# Substitutions in a minibinder modelled against an S1 family peptidase

The starting design was a 65-residue minibinder that laid a strand and a helix against its target, an S1 family peptidase from the Pseudomonas aeruginosa group. All structures and outcomes were computed, not measured in the laboratory.

Target sequence: MAIEVISKSETSSGSAAWIGHGIALTAAHLFLGASESSTIRVGNGLTWGSAEIIAIDDPAYRDLAILKIDQDSLASLASPTNPVKLCETPIRSGQEVLVASGLTKTVSSTYASPEMTRHSNGDSWAEHLTGYYAPGTSGAAIYDAESGCLGGVVSKRRKTISNSDLQIYSTELVALPQILDFLDSHMQKLH

Starting binder: MMVEFEIKGPGYRVILTVTPNGEIDYRVEKDGEEDVPDDEPLRRYAERLKEKYRPELLEELEEAR

A model of the two together, with the target as the first chain:
Amino acid sequence: MAIEVISKSETSSGSAAWIGHGIALTAAHLFLGASESSTIRVGNGLTWGSAEIIAIDDPAYRDLAILKIDQDSLASLASPTNPVKLCETPIRSGQEVLVASGLTKTVSSTYASPEMTRHSNGDSWAEHLTGYYAPGTSGAAIYDAESGCLGGVVSKRRKTISNSDLQIYSTELVALPQILDFLDSHMQKLH
Amino acid sequence: MMVEFEIKGPGYRVILTVTPNGEIDYRVEKDGEEDVPDDEPLRRYAERLKEKYRPELLEELEEAR
Repeated sequence: MAIEVISKSETSSGSAAWIGHGIALTAAHLFLGASESSTIRVGNGLTWGSAEIIAIDDPAYRDLAILKIDQDSLASLASPTNPVKLCETPIRSGQEVLVASGLTKTVSSTYASPEMTRHSNGDSWAEHLTGYYAPGTSGAAIYDAESGCLGGVVSKRRKTISNSDLQIYSTELVALPQILDFLDSHMQKLH
Repeated sequence: MMVEFEIKGPGYRVILTVTPNGEIDYRVEKDGEEDVPDDEPLRRYAERLKEKYRPELLEELEEAR
């Protein structure tokens, strides 16, 4: 789904991942200029509804926010009756994924980076997608291409220049373990 | 030799650089204007990114040697 953050004379545009029960995930960095007077709209390409931030983390670290979509908006947004299935395992190196941009209403296939990040406890998962730079994809849902489960949220685009002419592009993602931990910390407060 | 990370967002970007001595600096560009330190939310974000990416920038510097 599309997201717009409307502040003063500025509008930030991006995408959000619908996970059911009026809850959406998106990138925290979309709200950098937001204030209490800012409005948040979510859209399906035909209609717009309103949403509120339930929880937001540090966009530099876990670039994740939880939105609650206004109850009166759910019907017009054609919300699913069942929650979206979260994946059981994190996205792995070389795994094919689908990126669902709400802003452009496009679903594109891509691959997780061949490099995996090793974390404490020996766990490893992908934290980047290869070569993906489409505008407005911040906050987009990342689905496992085979099962269709939600495995991540698109975060920041990073360009690395290590020698004057060498440039490497990557798209960062919020991985499943980060999503699950954030949801566990905040969804209990809502119920 | 120098290593640079560019972090791009809606209408802005943060550029992190590390010098050969391992010193890390940042600059912020917004809406085509370079070095915009007066945007407090973006400045705070850039400072957090500097902290977040410090280990990766230093690793990239070592690999470039």

The binder's first strand paired with a target strand, with backbone hydrogen bonds from E4, E6 and K8 to target I161, K159 and R157. On the helix, Y45, R48, L49 and K52 lay against the target loop from D58 to Y61. Each variant was built from and compared with the reference, the best design so far.

1. The combination E4R, E6Q and E51K was strongly disfavored by the calculation. Strand residues E4 and E6 had rested on target I161 and K159, while helix residue E51 grazed target Y61. The variant could not be placed reliably. Added positive charge may have suited the basic target strand poorly, but no single substitution could be blamed.

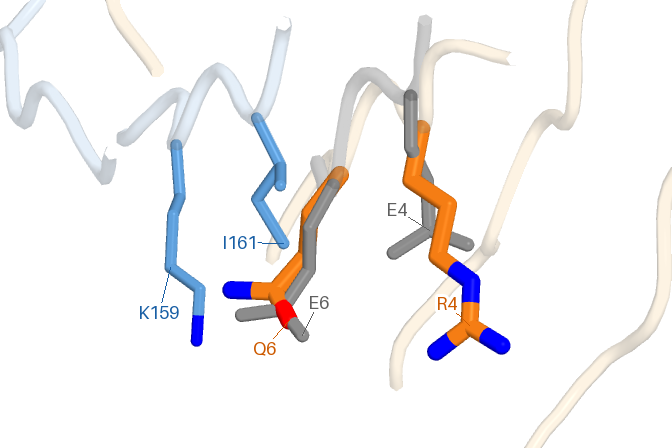
E4R and E6Q overlaid on the earlier pose near target K159 and I161, with old side chains gray, new ones orange and target residues blue. Only one of the repeated predictions is pictured each time, with dashes for its possible hydrogen bonds; the text goes by what most predictions agree on, which may be fewer bonds.

2. L49Y was predicted to impair binding severely. The helix leucine had sat against target A60 and K156, and with tyrosine no dependable binding arrangement emerged. The larger, more polar ring was perhaps hard to accommodate in this design.

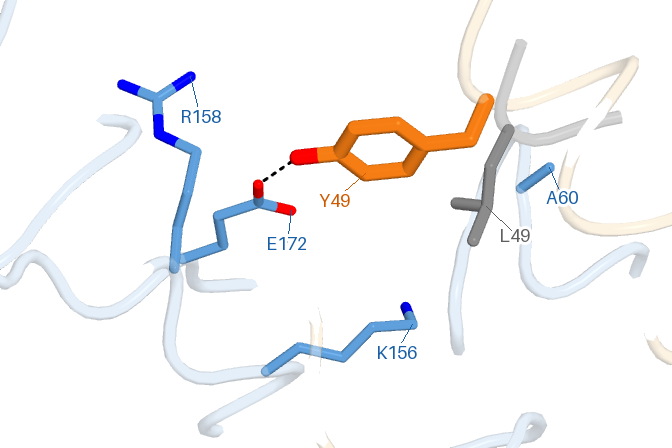
L49Y beside target A60 and K156.

3. The calculation favored K52R, which became the reference. On the helix, lysine had contacted target Y61. Arginine still packed there, but also hydrogen-bonded to the backbone of target A60 and formed a salt bridge with target E172. Its broad guanidinium group probably helped to link these sites.

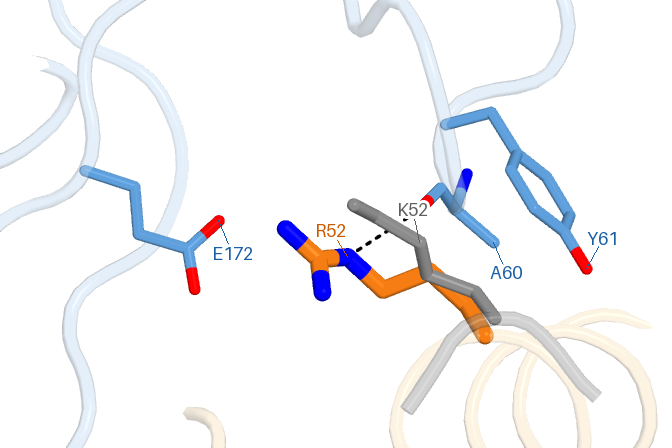
K52R with target A60, Y61 and E172.

4. F5I was predicted to impair binding. Phenylalanine on the pairing strand had covered target R158 and T160, whereas isoleucine reached only T160. The ring's flat surface against the arginine therefore seemed useful.

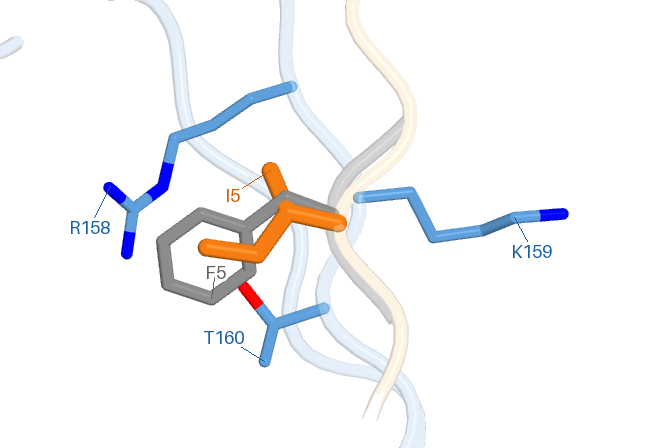
F5I opposite target R158 and T160.

5. P41S was disfavored. The loop proline had leaned on target G33, and serine hydrogen-bonded to that residue's backbone instead. Elsewhere, binder K8 lost its backbone pairing with target R157, a cost that may have outweighed the new bond.

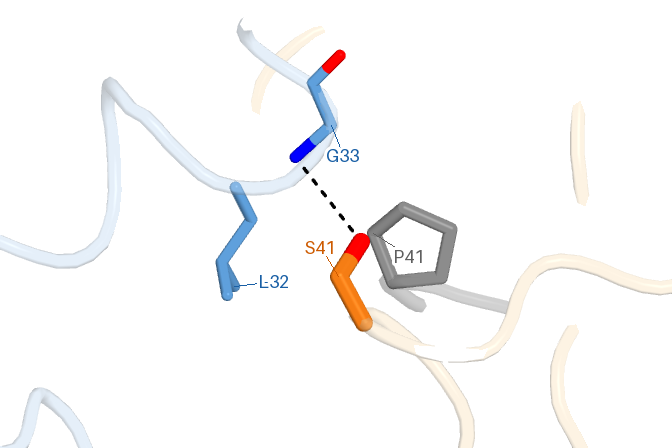
P41S near target L32 and G33.

6. Together, K8D, G9I, G11N and E60R were predicted to improve binding, and all were carried forward. D8 kept the strand pairing with target R157 and replaced a like charge with a salt bridge. I9 packed against target H29 and K156, where glycine had offered little contact. In the following loop, N11 gained a hydrogen bond to the backbone of target T11, while helix residue R60 settled on target T160, though close to the positive R158. Charge matching and fuller packing were plausible causes, but their contributions could not be separated.

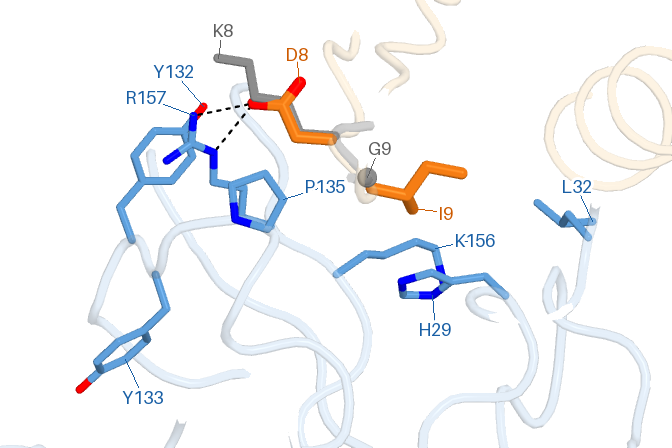
K8D and G9I with target H29, K156 and R157.

7. K50R left predicted binding essentially unchanged and was not kept. Neither side chain made lasting contact with the target from this helix position.

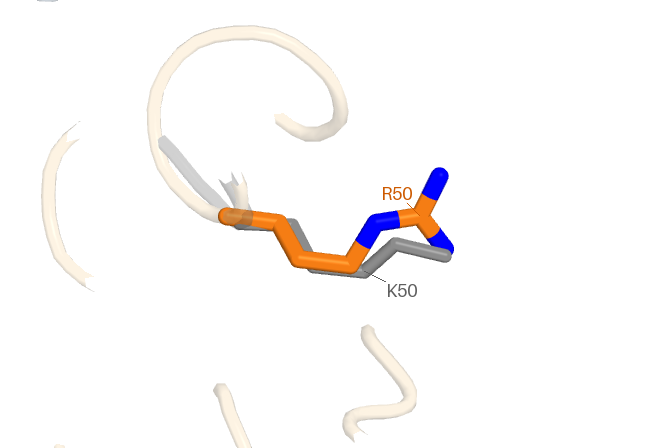
K50R, with no target residue near enough to draw.

8. D8E made little difference to the calculation, so D8 stayed. Glutamate preserved the backbone pairing and salt bridge with target R157 and also touched target P135. Either acidic side chain apparently served.

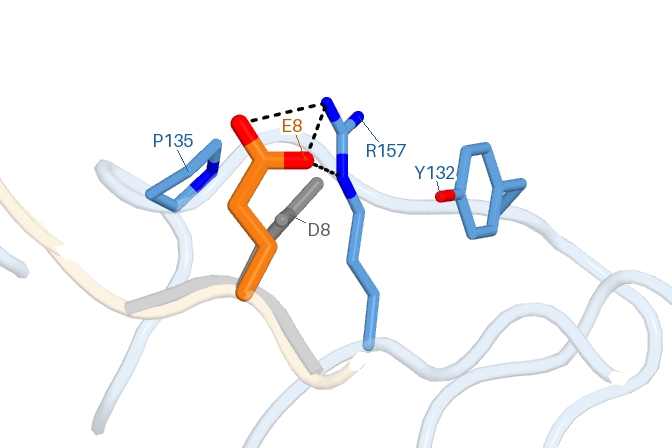
D8E beside target P135 and R157.

9. The calculation strongly disfavored V3I, I7Q, R48F and R52Y in combination. On the strand, V3 had been peripheral, while I7 lay against target K156 and R158. On the helix, R48 and R52 had formed salt bridges with target D58 and E172, which aromatic rings cannot reproduce. Lost charge pairing and a more polar position 7 were possible causes, but the modelled complex was too uncertain to show new contacts.

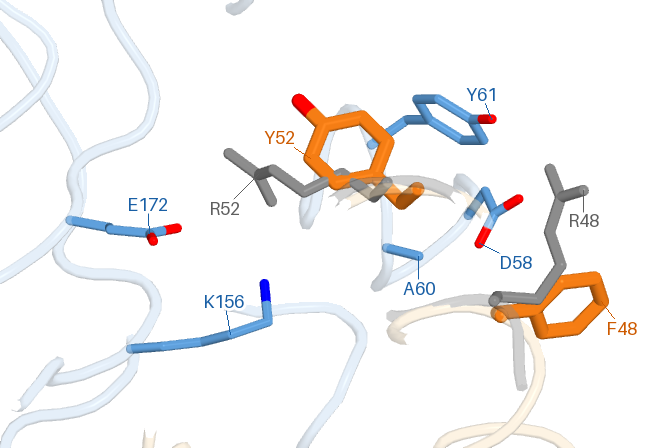
R48F and R52Y with target D58, Y61 and E172.

10. I9E was predicted to impair binding. Glutamate hydrogen-bonded to target H29 and S138 but gave up isoleucine's packing against target K156. The new bonds probably did not repay the lost packing and the cost of stripping water from a carboxylate.

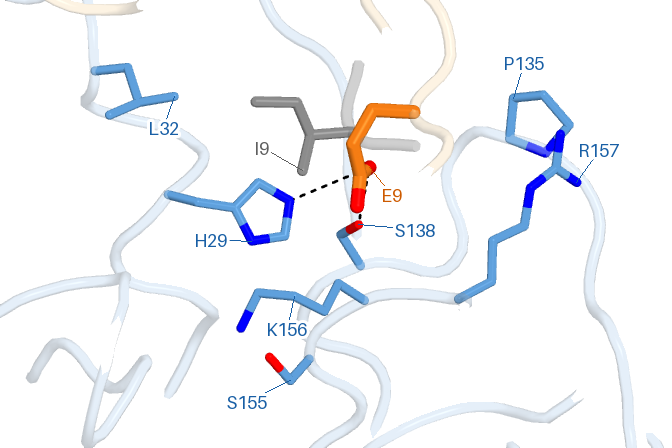
I9E among target H29, S138 and K156.

11. A variant carrying E4L, I9L, N11T and L49Y was disfavored. L4 added packing against target I161, and L9 retained isoleucine's partners, but threonine lost the hydrogen bond from binder position 11 to the target backbone. Y49 rested on target A60 as leucine had, so tyrosine could be placed in this setting. The loss could not be assigned to one substitution.

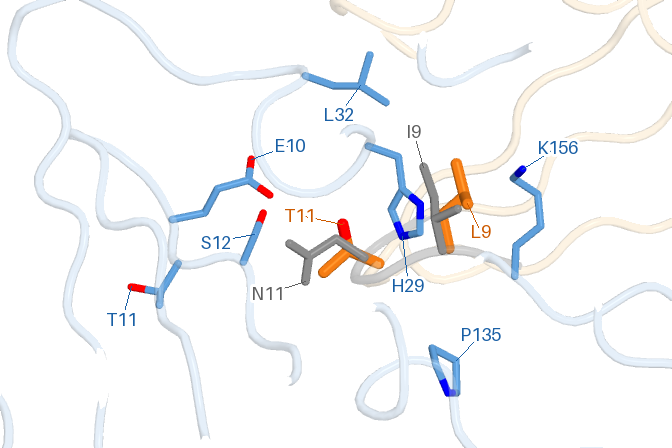
I9L and N11T near target T11, H29 and K156.

12. Combining D8E, Y45D and R52A was predicted to impair binding greatly. E8 held the contacts with target R157 and had been neutral alone, which implicated the helix substitutions. D45 still touched target L32 but lost tyrosine's reach to P59 and A60. A52 packed against the target loop without arginine's hydrogen bonds or its salt bridge to target E172.

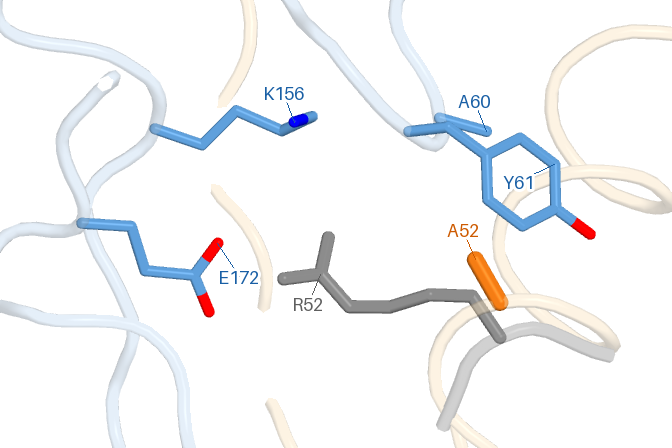
R52A with target A60, Y61 and E172.

13. I7F, P37T and R48H were jointly favored and gave the new reference. F7 presented a larger surface to isoleucine's partners, target K156 and R158. H48 exchanged a salt bridge with target D58 for a hydrogen bond and packing, while loop position 37 stayed out of contact. Elsewhere, binder Y53 gained a hydrogen bond to target K156 and binder R60 a salt bridge to target E115, although R52 lost its bridge to target E172. The ring at position 7 may have helped, but it was not introduced alone.

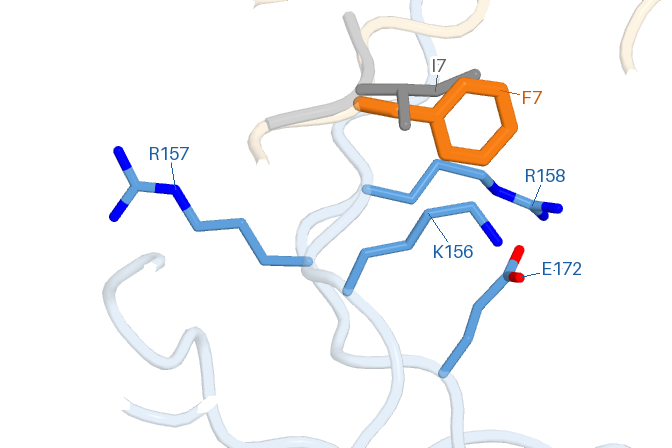
I7F beside target K156 and R158.

14. The set I9R, P10D and P41A was heavily disfavored. R9 hydrogen-bonded to target S12 and H29 but left K156. In the loop, P10 had nestled against target S12, L30 and P135, whereas aspartate kept only S12. A41 scarcely reached proline's partner, target L32. Placing charges at the packed positions 9 and 10 was a likely cause, consistent with I9E.

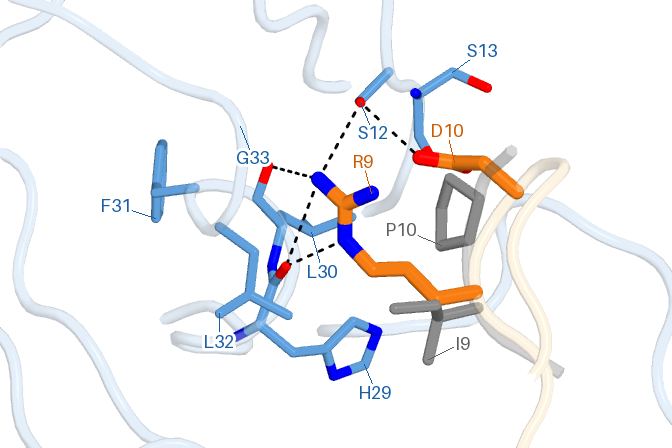
I9R and P10D near target S12, H29 and L30.

15. F7Q was predicted to impair binding. Glutamine kept contact with target K156 but not R158, and binder Y53 lost its hydrogen bond to K156. The salt bridge from binder R52 to target E172 returned without rescuing the variant. Position 7 appeared to need nonpolar bulk against the long stems of the target's basic side chains.

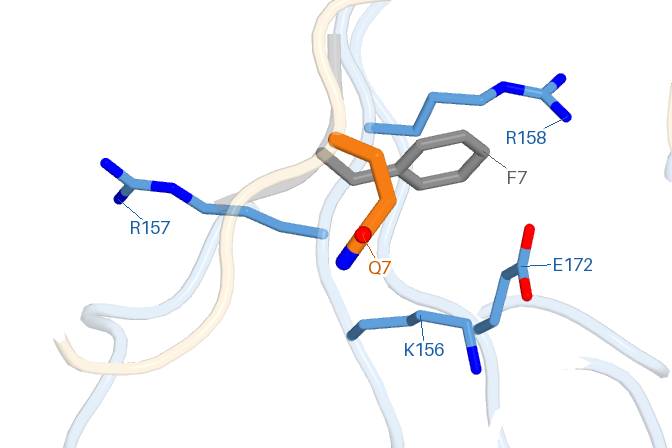
F7Q beside target K156 and R158.

16. P41H was neutral in the calculation, and the reference stood. Histidine only brushed target L32, where proline had packed, suggesting that this contact was dispensable. The local contacts did not explain why histidine was tolerated when serine earlier was not.

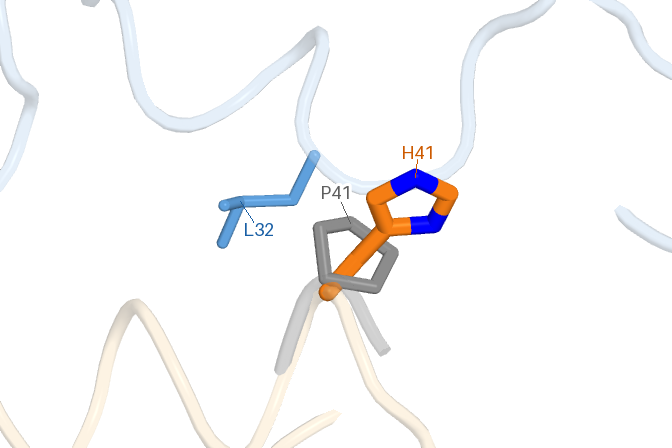
P41H near target L32.

17. With E4V, predicted binding stayed about the same, and E4 was retained. Both residues paired with and packed against target I161, so the backbone seemed to matter more than the side chain. Hydrogen bonds from binder M2 and Y53 to target N163 and K156 disappeared without evident cost.

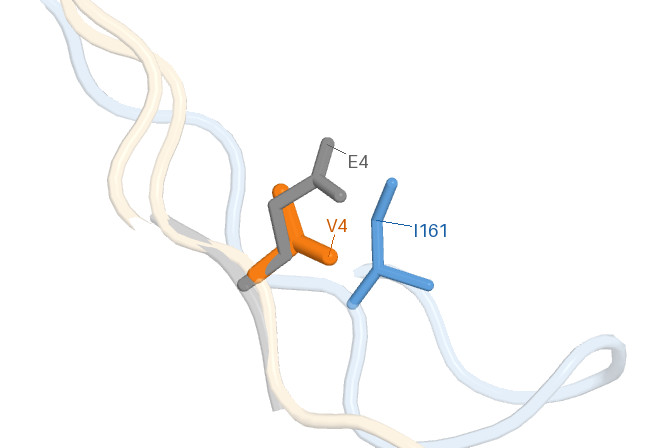
E4V opposite target I161.

The best design was variant 13, carrying I7F, K8D, G9I, G11N, P37T, R48H, K52R and E60R. It was strongly favored over the start, and its interface was predicted with confidence.

Final binder: MMVEFEFDIPNYRVILTVTPNGEIDYRVEKDGEEDVTDDEPLRRYAEHLKERYRPELLERLEEAR

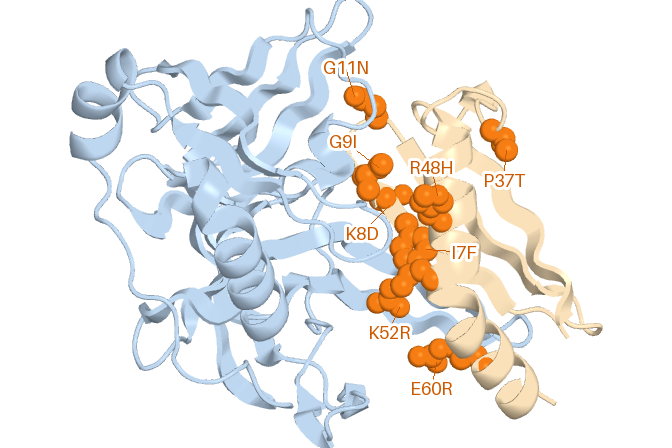
The final complex, with the target pale blue, the binder pale orange and the substituted side chains as orange spheres.

For this target, the predictions favored a binder strand paired along target R157 to I161. Its preferred side chains were phenylalanine at positions 5 and 7 around target R158, an acid at 8 facing target R157, and a nonpolar residue at 9 against target H29 and K156. Binder P10 and N11 extended the interface, although neither was tested alone. On the helix, the favored design set Y45, H48, L49 and R52 against target D58 to Y61, with arginine preferred to lysine at 52.

The calculations argued against charge at binder position 9, a smaller side chain at 5, a polar one at 7, serine at 41, tyrosine at 49, and shortening 45 and 52 together. Positions 4 and 50 tolerated the single substitutions tried. New hydrogen bonds were generally a poor exchange for close packing on the target's strand.